The chemical problem at this site was how to cover a cluster of aromatic and methionine side chains while satisfying the charged and polar loops around it. The target was a GIY-YIG domain-containing protein from Planctomycetota, possibly just one domain of it, and the binder was a 79-residue helical minibinder. Every structure and binding outcome here was computed, and nothing was measured.

Target: MSRISTVKFTGKSGVAYPFDVYPYDMFWDEGMAGVYFVSNRHKAKTKKFTHQSLLIGETGDMQREFREHPKSGELTKLKANMICVCRKNSPEQRKKIAEDLIAAYEPPCN

Starting binder: VKARLNPKLSLAEQEAEASRQVELWQRKAEEAEERGASDEVQDALDDILYQYFFLRLRARHRMRYGVGTPADRRMEAFA

Co-folded model of the target and the binder:
């Protein structure tokens, strides 16, 4: 399985976190833990790709989290096309990273 | 370091071995956090763990949908 690209998202703390970029309809296995950043990835006026944040959270199980695509109707309306993942097994670290990014981005579907 | 499975394994054997590796590396990641290992060490372990999760996912998907099918090719398009 190969990611489309990598990107760093900076939290309110100023820490930049590395994320792997996957298509929104990516397959996940049970028990895969991580921090997720659902986005609309598009070319900005500068001709560089940008990620509009739509939903940010953490999970101990990516398959269960996205099996039914929670909020998928609203995410589709807002043109979600990527699930970006920060690989992090630790529950405490996942929660801290997710909270830091939510504070910075204030995603509309949270 | 890149996670690898024995290429001679059947799909069922690949799934079983990847499952065993997921359990092993999950424990290693948990133990490293408990002992206060550096962020660099924990990130390296999480990376290896994720590689085995994707190997297990690929084996499970192929067992369910078959090798060389449209579903298999859709999953491989991200490889």
């Amino acid at each position: 399985m190969s990611r489309i690209s990598t990107v760093k998202f900076t939290g309110k703390s100023g820490v930049a976190y590395p994320f792997d970029v996957y298509p929104y309809d990516m397959f996940w296995d049970e028990g895969m833990a991580g921090v997720y950043f659902v986005s609309n990835r598009h070319k900005a006026k500068t001709k560089k790709f940008t990620h509009q944040s739509l939903l940010i959270g953490e999970t101990g199980d990516m398959q269960r989290e996205f099996r039914e695509h929670p909020k998928s109707g609203e995410l589709t309306k807002l043109k979600a096309n990527m699930i970006c993942v920060c690989r992090k097994n630790s529950p405490e670290q996942r929660k801290k990273i997710a909270e830091d990014l939510i504070a910075a981005y204030e995603p509309p579907c949270n | 370091v890149k996670a690898r499975l024995n290429p001679k394994l059947s799909l069922a054997e690949q799934e079983a071995e990847a499952s065993r590796q997921v359990e092993l590396w999950q424990r290693k990641a948990e133990e490293a956090e408990e002992r206060g290992a550096s962020d660099e060490v924990q990130d390296a372990l999480d990376d290896i763990l994720y590689q085995y999760f994707f190997l297990r996912l690929r084996a499970r998907h192929r067992m369910r949908y078959g090798v060389g099918t449209p579903a298999d090719r859709r999953m491989e398009a991200f490889a």

Each step modified the template, meaning the best design up to that point.

In step 1, p.Ala71Val/p.Met75Leu/p.Ala79Val was predicted to perform better than the starting binder and became the template. On binder helix 3, Val71 reached target Phe27, where alanine had made no steady contact. Leu75 only grazed target Met26 and Phe27, whereas methionine had packed against Met1 and Phe27, and terminal Val79 lost a backbone hydrogen bond to target Ser2. The new hydrophobic contact may have outweighed these losses.

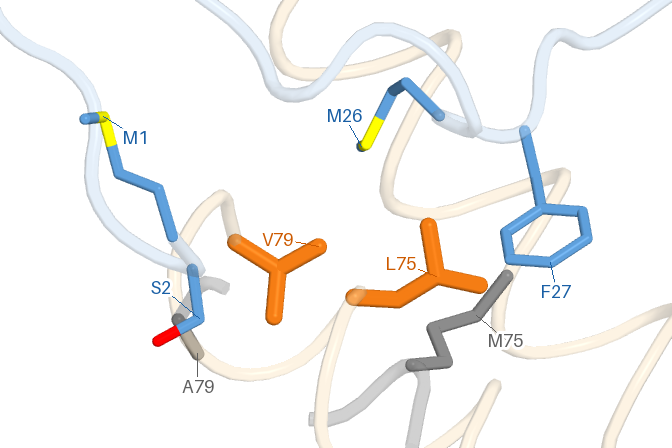
Binder p.Met75Leu/p.Ala79Val near target Met1, Ser2, Met26 and Phe27, with old side chains gray, new ones orange and target residues blue. The close-ups each come from a single predicted structure, whose polar contacts are dashed; the description keeps to bonds found in a majority of the models.

In step 2, p.Glu33Asp/p.Phe53Leu appeared to compromise predicted binding severely. Asp33, on binder helix 1, preserved the hydrogen bond to target Ser90. On helix 2, Leu53 kept target Met32 but lost Gly31, and nearby binder Tyr50 stopped packing against target Ala33 and Val85. Removing the flat ring plausibly loosened the whole patch.

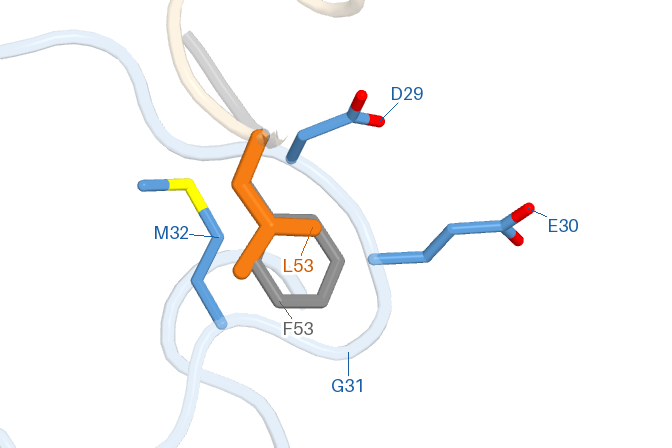
Binder p.Phe53Leu beside target Asp29, Glu30, Gly31 and Met32.

Step 3, p.Gln26Leu/p.Asp46Tyr/p.Arg60Lys, was computed to bind far more weakly. No reliable complex emerged, so only the old contacts offered clues. Binder Gln26 had hydrogen-bonded to target Asn89, which a leucine side chain cannot do. On helix 2, Asp46 had lain against target Arg87, and Arg60 had formed salt bridges with target Asp29 and Glu30. Lysine retained the charge but lacked arginine's broad hydrogen-bonding head.

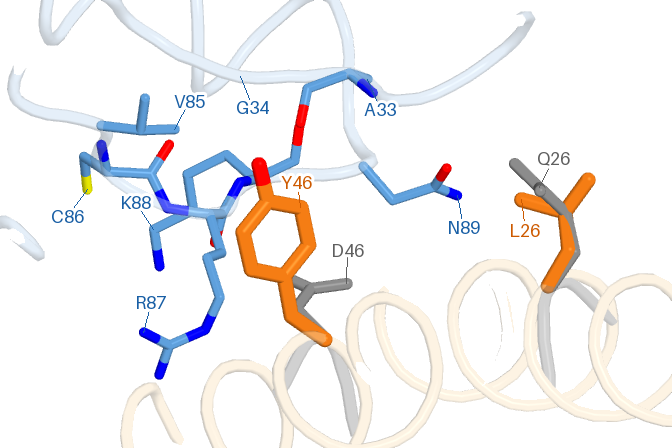
Binder p.Gln26Leu/p.Asp46Tyr overlaid on the template pose near target Arg87, Lys88 and Asn89.

Step 4, p.Asp46Met/p.Tyr50Met/p.Phe78His, gave a much worse predicted binder, with no dependable pose. Binder Tyr50 had packed against target Met32, Ala33, Val85 and Arg87 and hydrogen-bonded to the Ala33 backbone. Phe78, on helix 3, had covered the target's N-terminus, Tyr22, Pro23 and Met26. Flexible methionine and polar histidine may have been poor substitutes, and Met46 also removed a charge beside target Arg87.

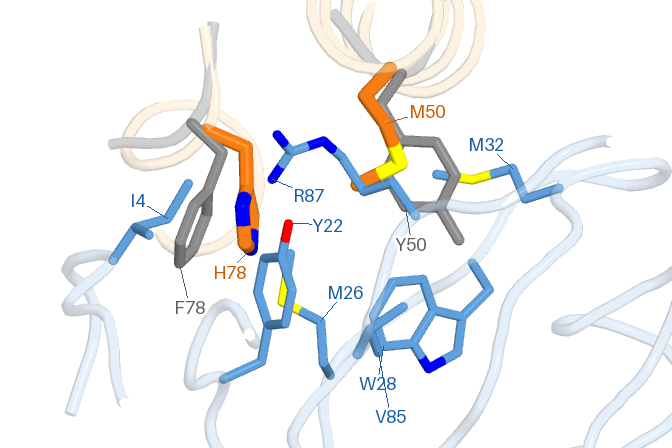
Binder p.Tyr50Met/p.Phe78His overlaid on the template pose near target Ile4, Tyr22, Met32 and Arg87.

After step 5, p.Glu33Asp/p.Leu49Lys/p.Arg60Trp, a large loss in affinity was expected, and the binder's placement became uncertain. Tryptophan could not reproduce binder Arg60's salt bridges to the acidic target loop, which seemed the likeliest cause. Lys49 also put a charge on helix 2 where leucine had brushed target Asn89.

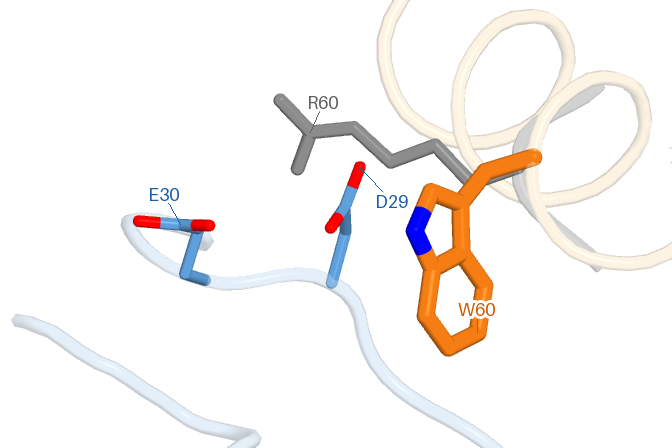
Binder p.Arg60Trp overlaid on the template pose beside target Asp29 and Glu30.

For step 6, p.Ala29Glu/p.Tyr50Phe/p.Leu75Val, predicted binding went sharply downward, without a convincing pose. Binder Phe50 lacked the hydroxyl, the probable partner of the target Ala33 backbone. However, binder Ala29, which had packed against target Asn89, also gained bulk and charge, and peripheral Leu75 was shortened, so the hydroxyl's role was not isolated.

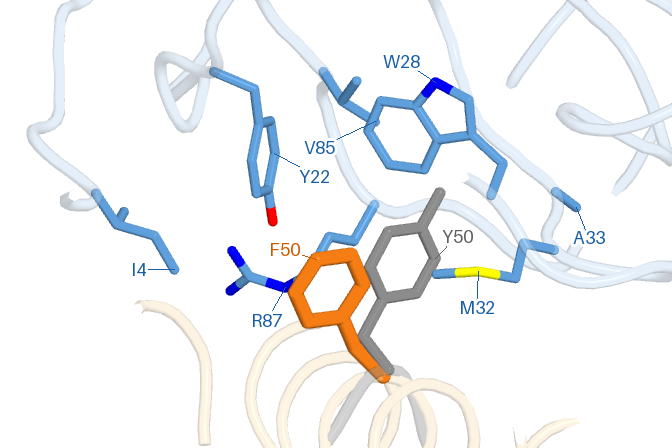
Binder p.Tyr50Phe overlaid on the template pose among target Met32, Ala33, Val85 and Arg87.

Step 7, p.Gln26Arg/p.Arg60Glu/p.Phe78Ala, performed far worse than the template in modelling and could not be placed reliably. Binder Glu60 would have faced like charges at target Asp29 and Glu30, Ala78 gave up the ring covering target Tyr22 and Met26, and Arg26 displaced an amide partner of target Asn89.

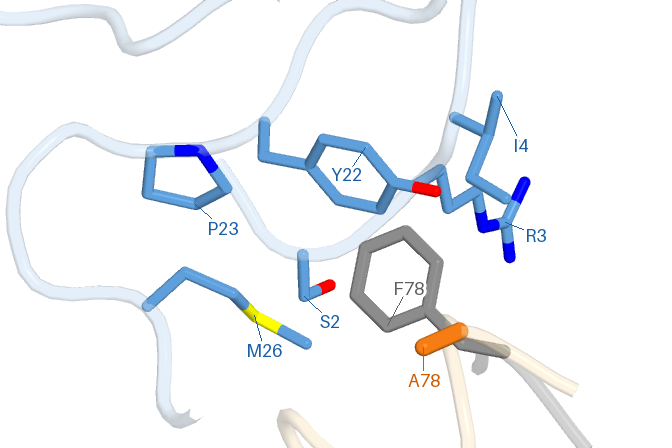
Binder p.Phe78Ala overlaid on the template pose near target Ile4, Tyr22, Pro23 and Met26.

In step 8, p.Tyr50Ile/p.Phe53Gln/p.Arg74Leu appeared to damage predicted binding badly, leaving the pose unresolved. The binder lost the rings that had packed on target Met32, along with helix 3's salt bridge from Arg74 to target Asp25. Either loss could have mattered.

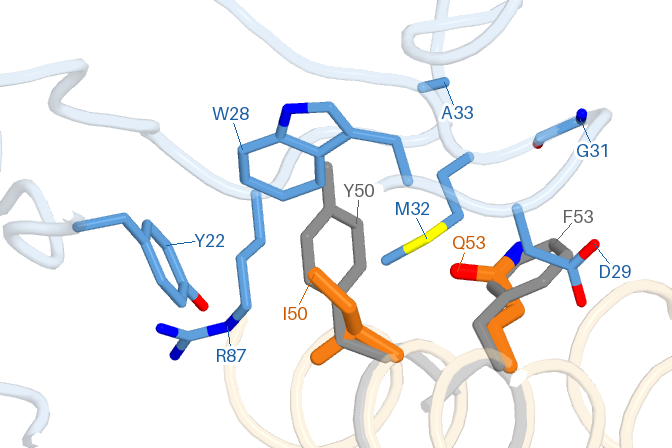
Binder p.Tyr50Ile/p.Phe53Gln overlaid on the template pose around target Gly31, Met32 and Ala33.

Step 9, p.Glu33Asp/p.Ala77Arg, was computed to bind more tightly and became the template. Binder Asp33 kept its hydrogen bond to target Ser90 and added one to Gln93, while Arg77 on helix 3 packed against target Ser2, which alanine had scarcely reached. The shorter acid was evidently acceptable, which pointed toward its companion replacements as the trouble in steps 2 and 5.

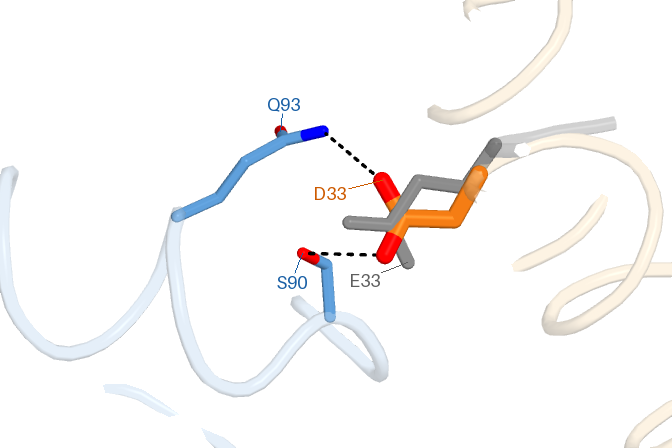
Binder p.Glu33Asp beside target Ser90 and Gln93.

Step 10, p.Tyr50Phe/p.Arg60Ala/p.Phe78Leu, yielded a far worse predicted binder and no trustworthy complex. It removed the binder's Tyr50 hydroxyl, the Arg60 charge facing the target's acidic loop, and the ring against target Ile4, Tyr22 and Met26. Their separate costs remained unknown.

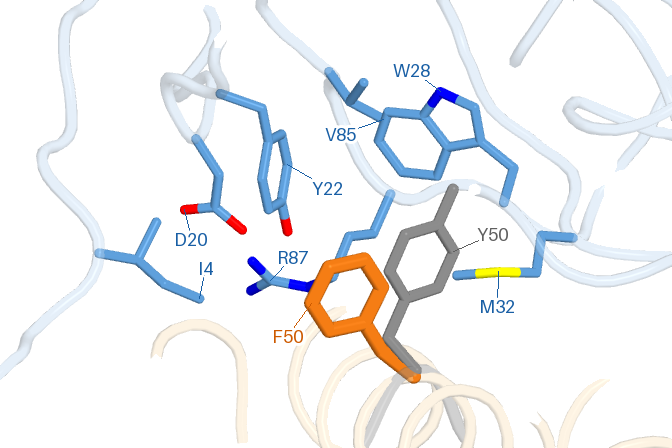
Binder p.Tyr50Phe overlaid on the template pose near target Tyr22, Met32, Val85 and Arg87.

After step 11, p.Leu57Lys/p.Phe78Ile, a steep drop in affinity was predicted, with no settled pose. Binder Leu57, on helix 2, had packed against target Phe27, Trp28 and Asp29. Lysine might have paired with that aspartate, but probably suited the aromatic neighbours poorly. Binder Ile78 stayed hydrophobic but lost the flat shape.

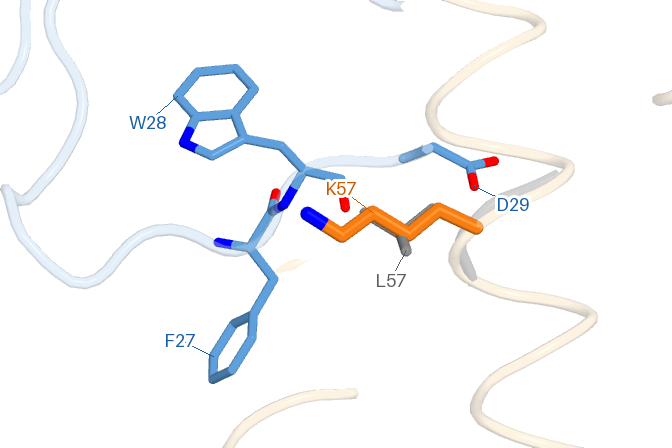
Binder p.Leu57Lys overlaid on the template pose beside target Phe27, Trp28 and Asp29.

For step 12, p.Tyr50Gln/p.Phe54Met/p.Arg60Asn, modelled binding fell heavily and the placement was doubtful. Binder Phe54, on helix 2, had sat against target Tyr22, Met26, Trp28 and Met32. Replacing it and Tyr50 probably weakened the hydrophobic centre, while neutral Asn60 could form no salt bridges.

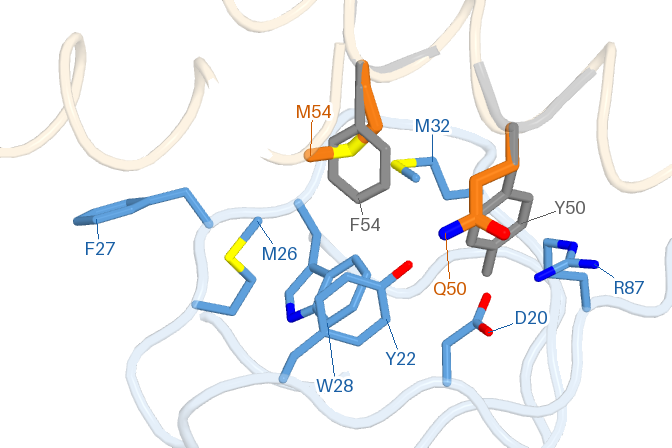
Binder p.Tyr50Gln/p.Phe54Met overlaid on the template pose among target Tyr22, Met26, Trp28 and Met32.

Step 13, p.Asp33Val/p.Leu49Ser/p.Arg77Glu, was predicted to perform far worse than the template, again without a credible pose. The binder's Val33 side chain could not hydrogen-bond to target Ser90 or Gln93, Ser49 removed hydrophobic bulk, and Glu77 reversed a charge near target Ser2 and Arg3. These peripheral contacts did not fully explain so large a drop.

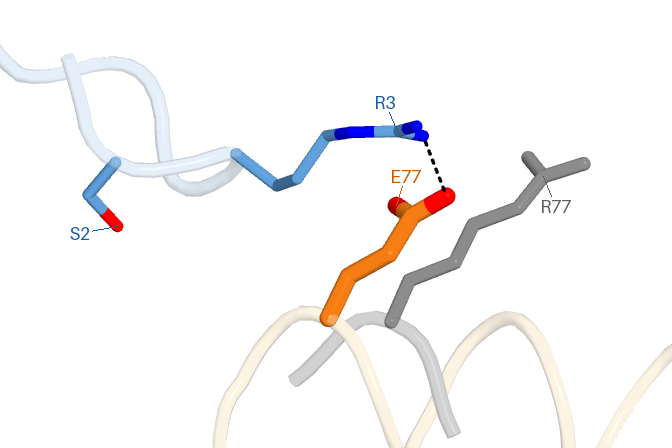
Binder p.Arg77Glu near target Ser2 and Arg3.

In step 14, p.Ala29Glu/p.Leu49Thr appeared to reduce predicted binding. Binder Glu29 still packed against target Asn89, but Thr49 made no steady contact. Binder Gln26 lost its hydrogen bond to Asn89 and Asp33 its packing on target Ser90, although Asp46 gained a salt bridge to target Lys88. The larger glutamate may have crowded this loop.

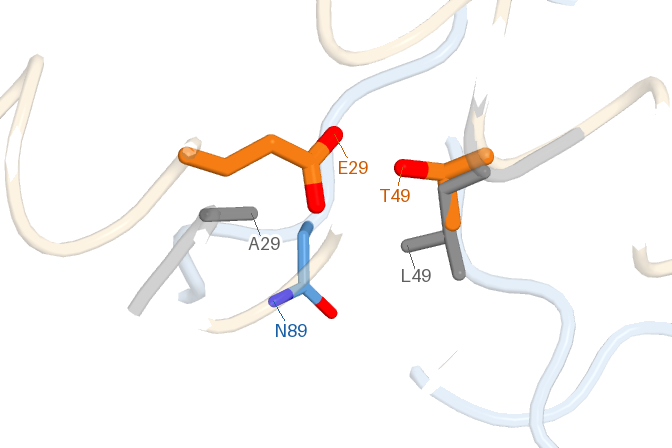
Binder p.Ala29Glu/p.Leu49Thr around target Asn89.

Step 15, p.Glu30Leu/p.Gln42Ser/p.Asp46Glu, was computed to bind much more weakly, and its pose was unreliable. Binder Gln42, on helix 2, had hydrogen-bonded to target Gln93, probably beyond serine's reach. Glu46 lengthened a side chain fitted against target Arg87, Lys88 and the Asn89 backbone, and Leu30 put a nonpolar group beside Asn89.

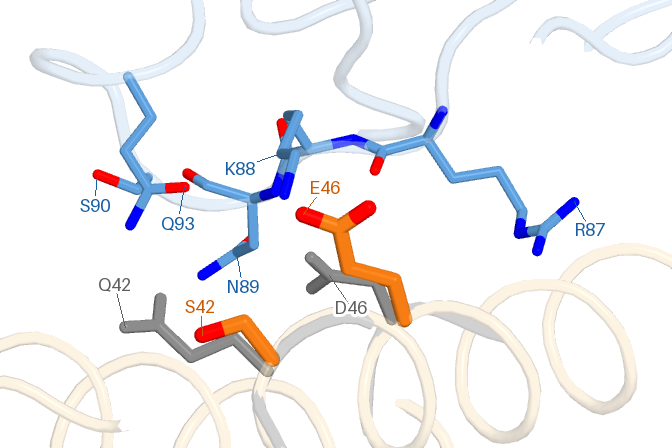
Binder p.Gln42Ser/p.Asp46Glu overlaid on the template pose near target Arg87, Lys88, Asn89 and Gln93.

Step 16, p.Glu30Thr/p.Asp39Leu/p.Phe78Tyr, gave a better predicted binder and became the template. Thr30, on binder helix 1, hydrogen-bonded to target Asn89, which glutamate had only brushed. Leu39 lightly touched target Gln93, where aspartate had made no steady contact, and Tyr78 preserved the ring's packing against target Ile4, Tyr22 and Met26. Binder Arg77 lost its packing on target Ser2. The new hydrogen bond was a plausible but unisolated contributor.

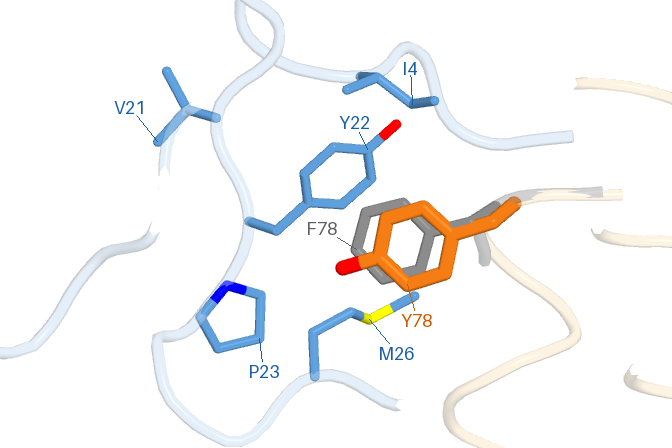
Binder p.Phe78Tyr against target Ile4, Tyr22, Pro23 and Met26.

After step 17, p.Gln42Arg/p.Asp46Glu/p.Val71Thr, a loss in affinity was expected. Binder Arg42 merely grazed target Gln93 instead of hydrogen-bonding to it, and Asp33 lost its hydrogen bond to target Ser90. Binder Glu46 retained aspartate's contacts and Thr71 still packed on target Phe27, so the lost hydrogen bonds seemed the likelier explanation.

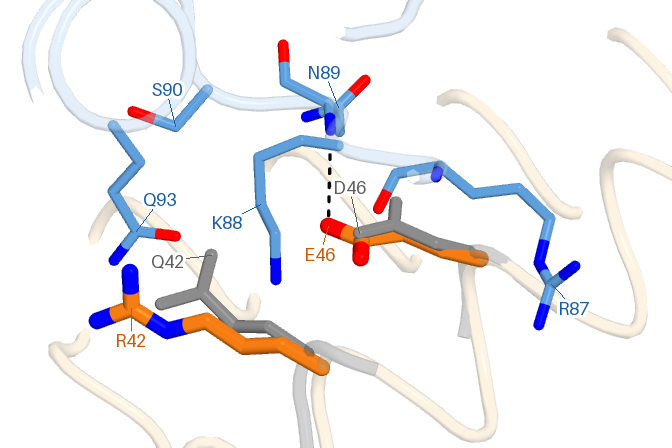
Binder p.Gln42Arg/p.Asp46Glu near target Arg87, Lys88, Asn89, Ser90 and Gln93.

The best design was therefore the step 16 template, carrying the replacements from steps 1, 9 and 16. It was predicted to bind far better than the starting binder, with a confidently modelled interface.

Final binder: VKARLNPKLSLAEQEAEASRQVELWQRKATEADERGASLEVQDALDDILYQYFFLRLRARHRMRYGVGTPVDRRLERYV

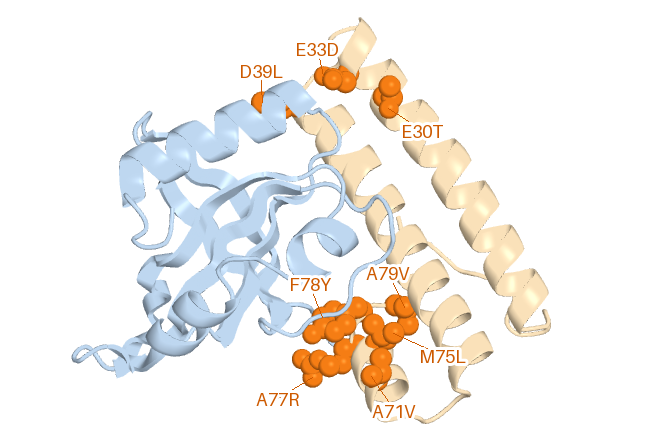
The final complex, with the target pale blue, the binder pale orange and side chains that differ from the start as orange spheres.

Because replacements always came in groups, the preferences at individual positions remained inferences. The predictions favored a hydrophobic centre of binder Tyr50, Phe53, Phe54 and Leu57 over target Trp28, Met32 and their neighbours, with Tyr50 also hydrogen-bonding to the target Ala33 backbone. On helix 3 they favored phenylalanine or tyrosine at 78 and a small hydrophobic residue at 71 against target Phe27.

Around that centre, they favored matching charges: binder Arg56 and Arg60 toward target Asp29 and Glu30, binder Arg74 toward target Asp25, and binder acids at 43, 46 and 47 toward target Arg87 and Lys88. The target's Asn89, Ser90 and Gln93 were best served by binder Gln26, Thr30, Asp33 and Gln42, with a small residue at 29. The changes to avoid were swapping interface rings for non-aromatic side chains, disturbing Tyr50 or Arg60, putting charge into the hydrophobic centre, and stripping hydrogen-bond partners from the polar rim.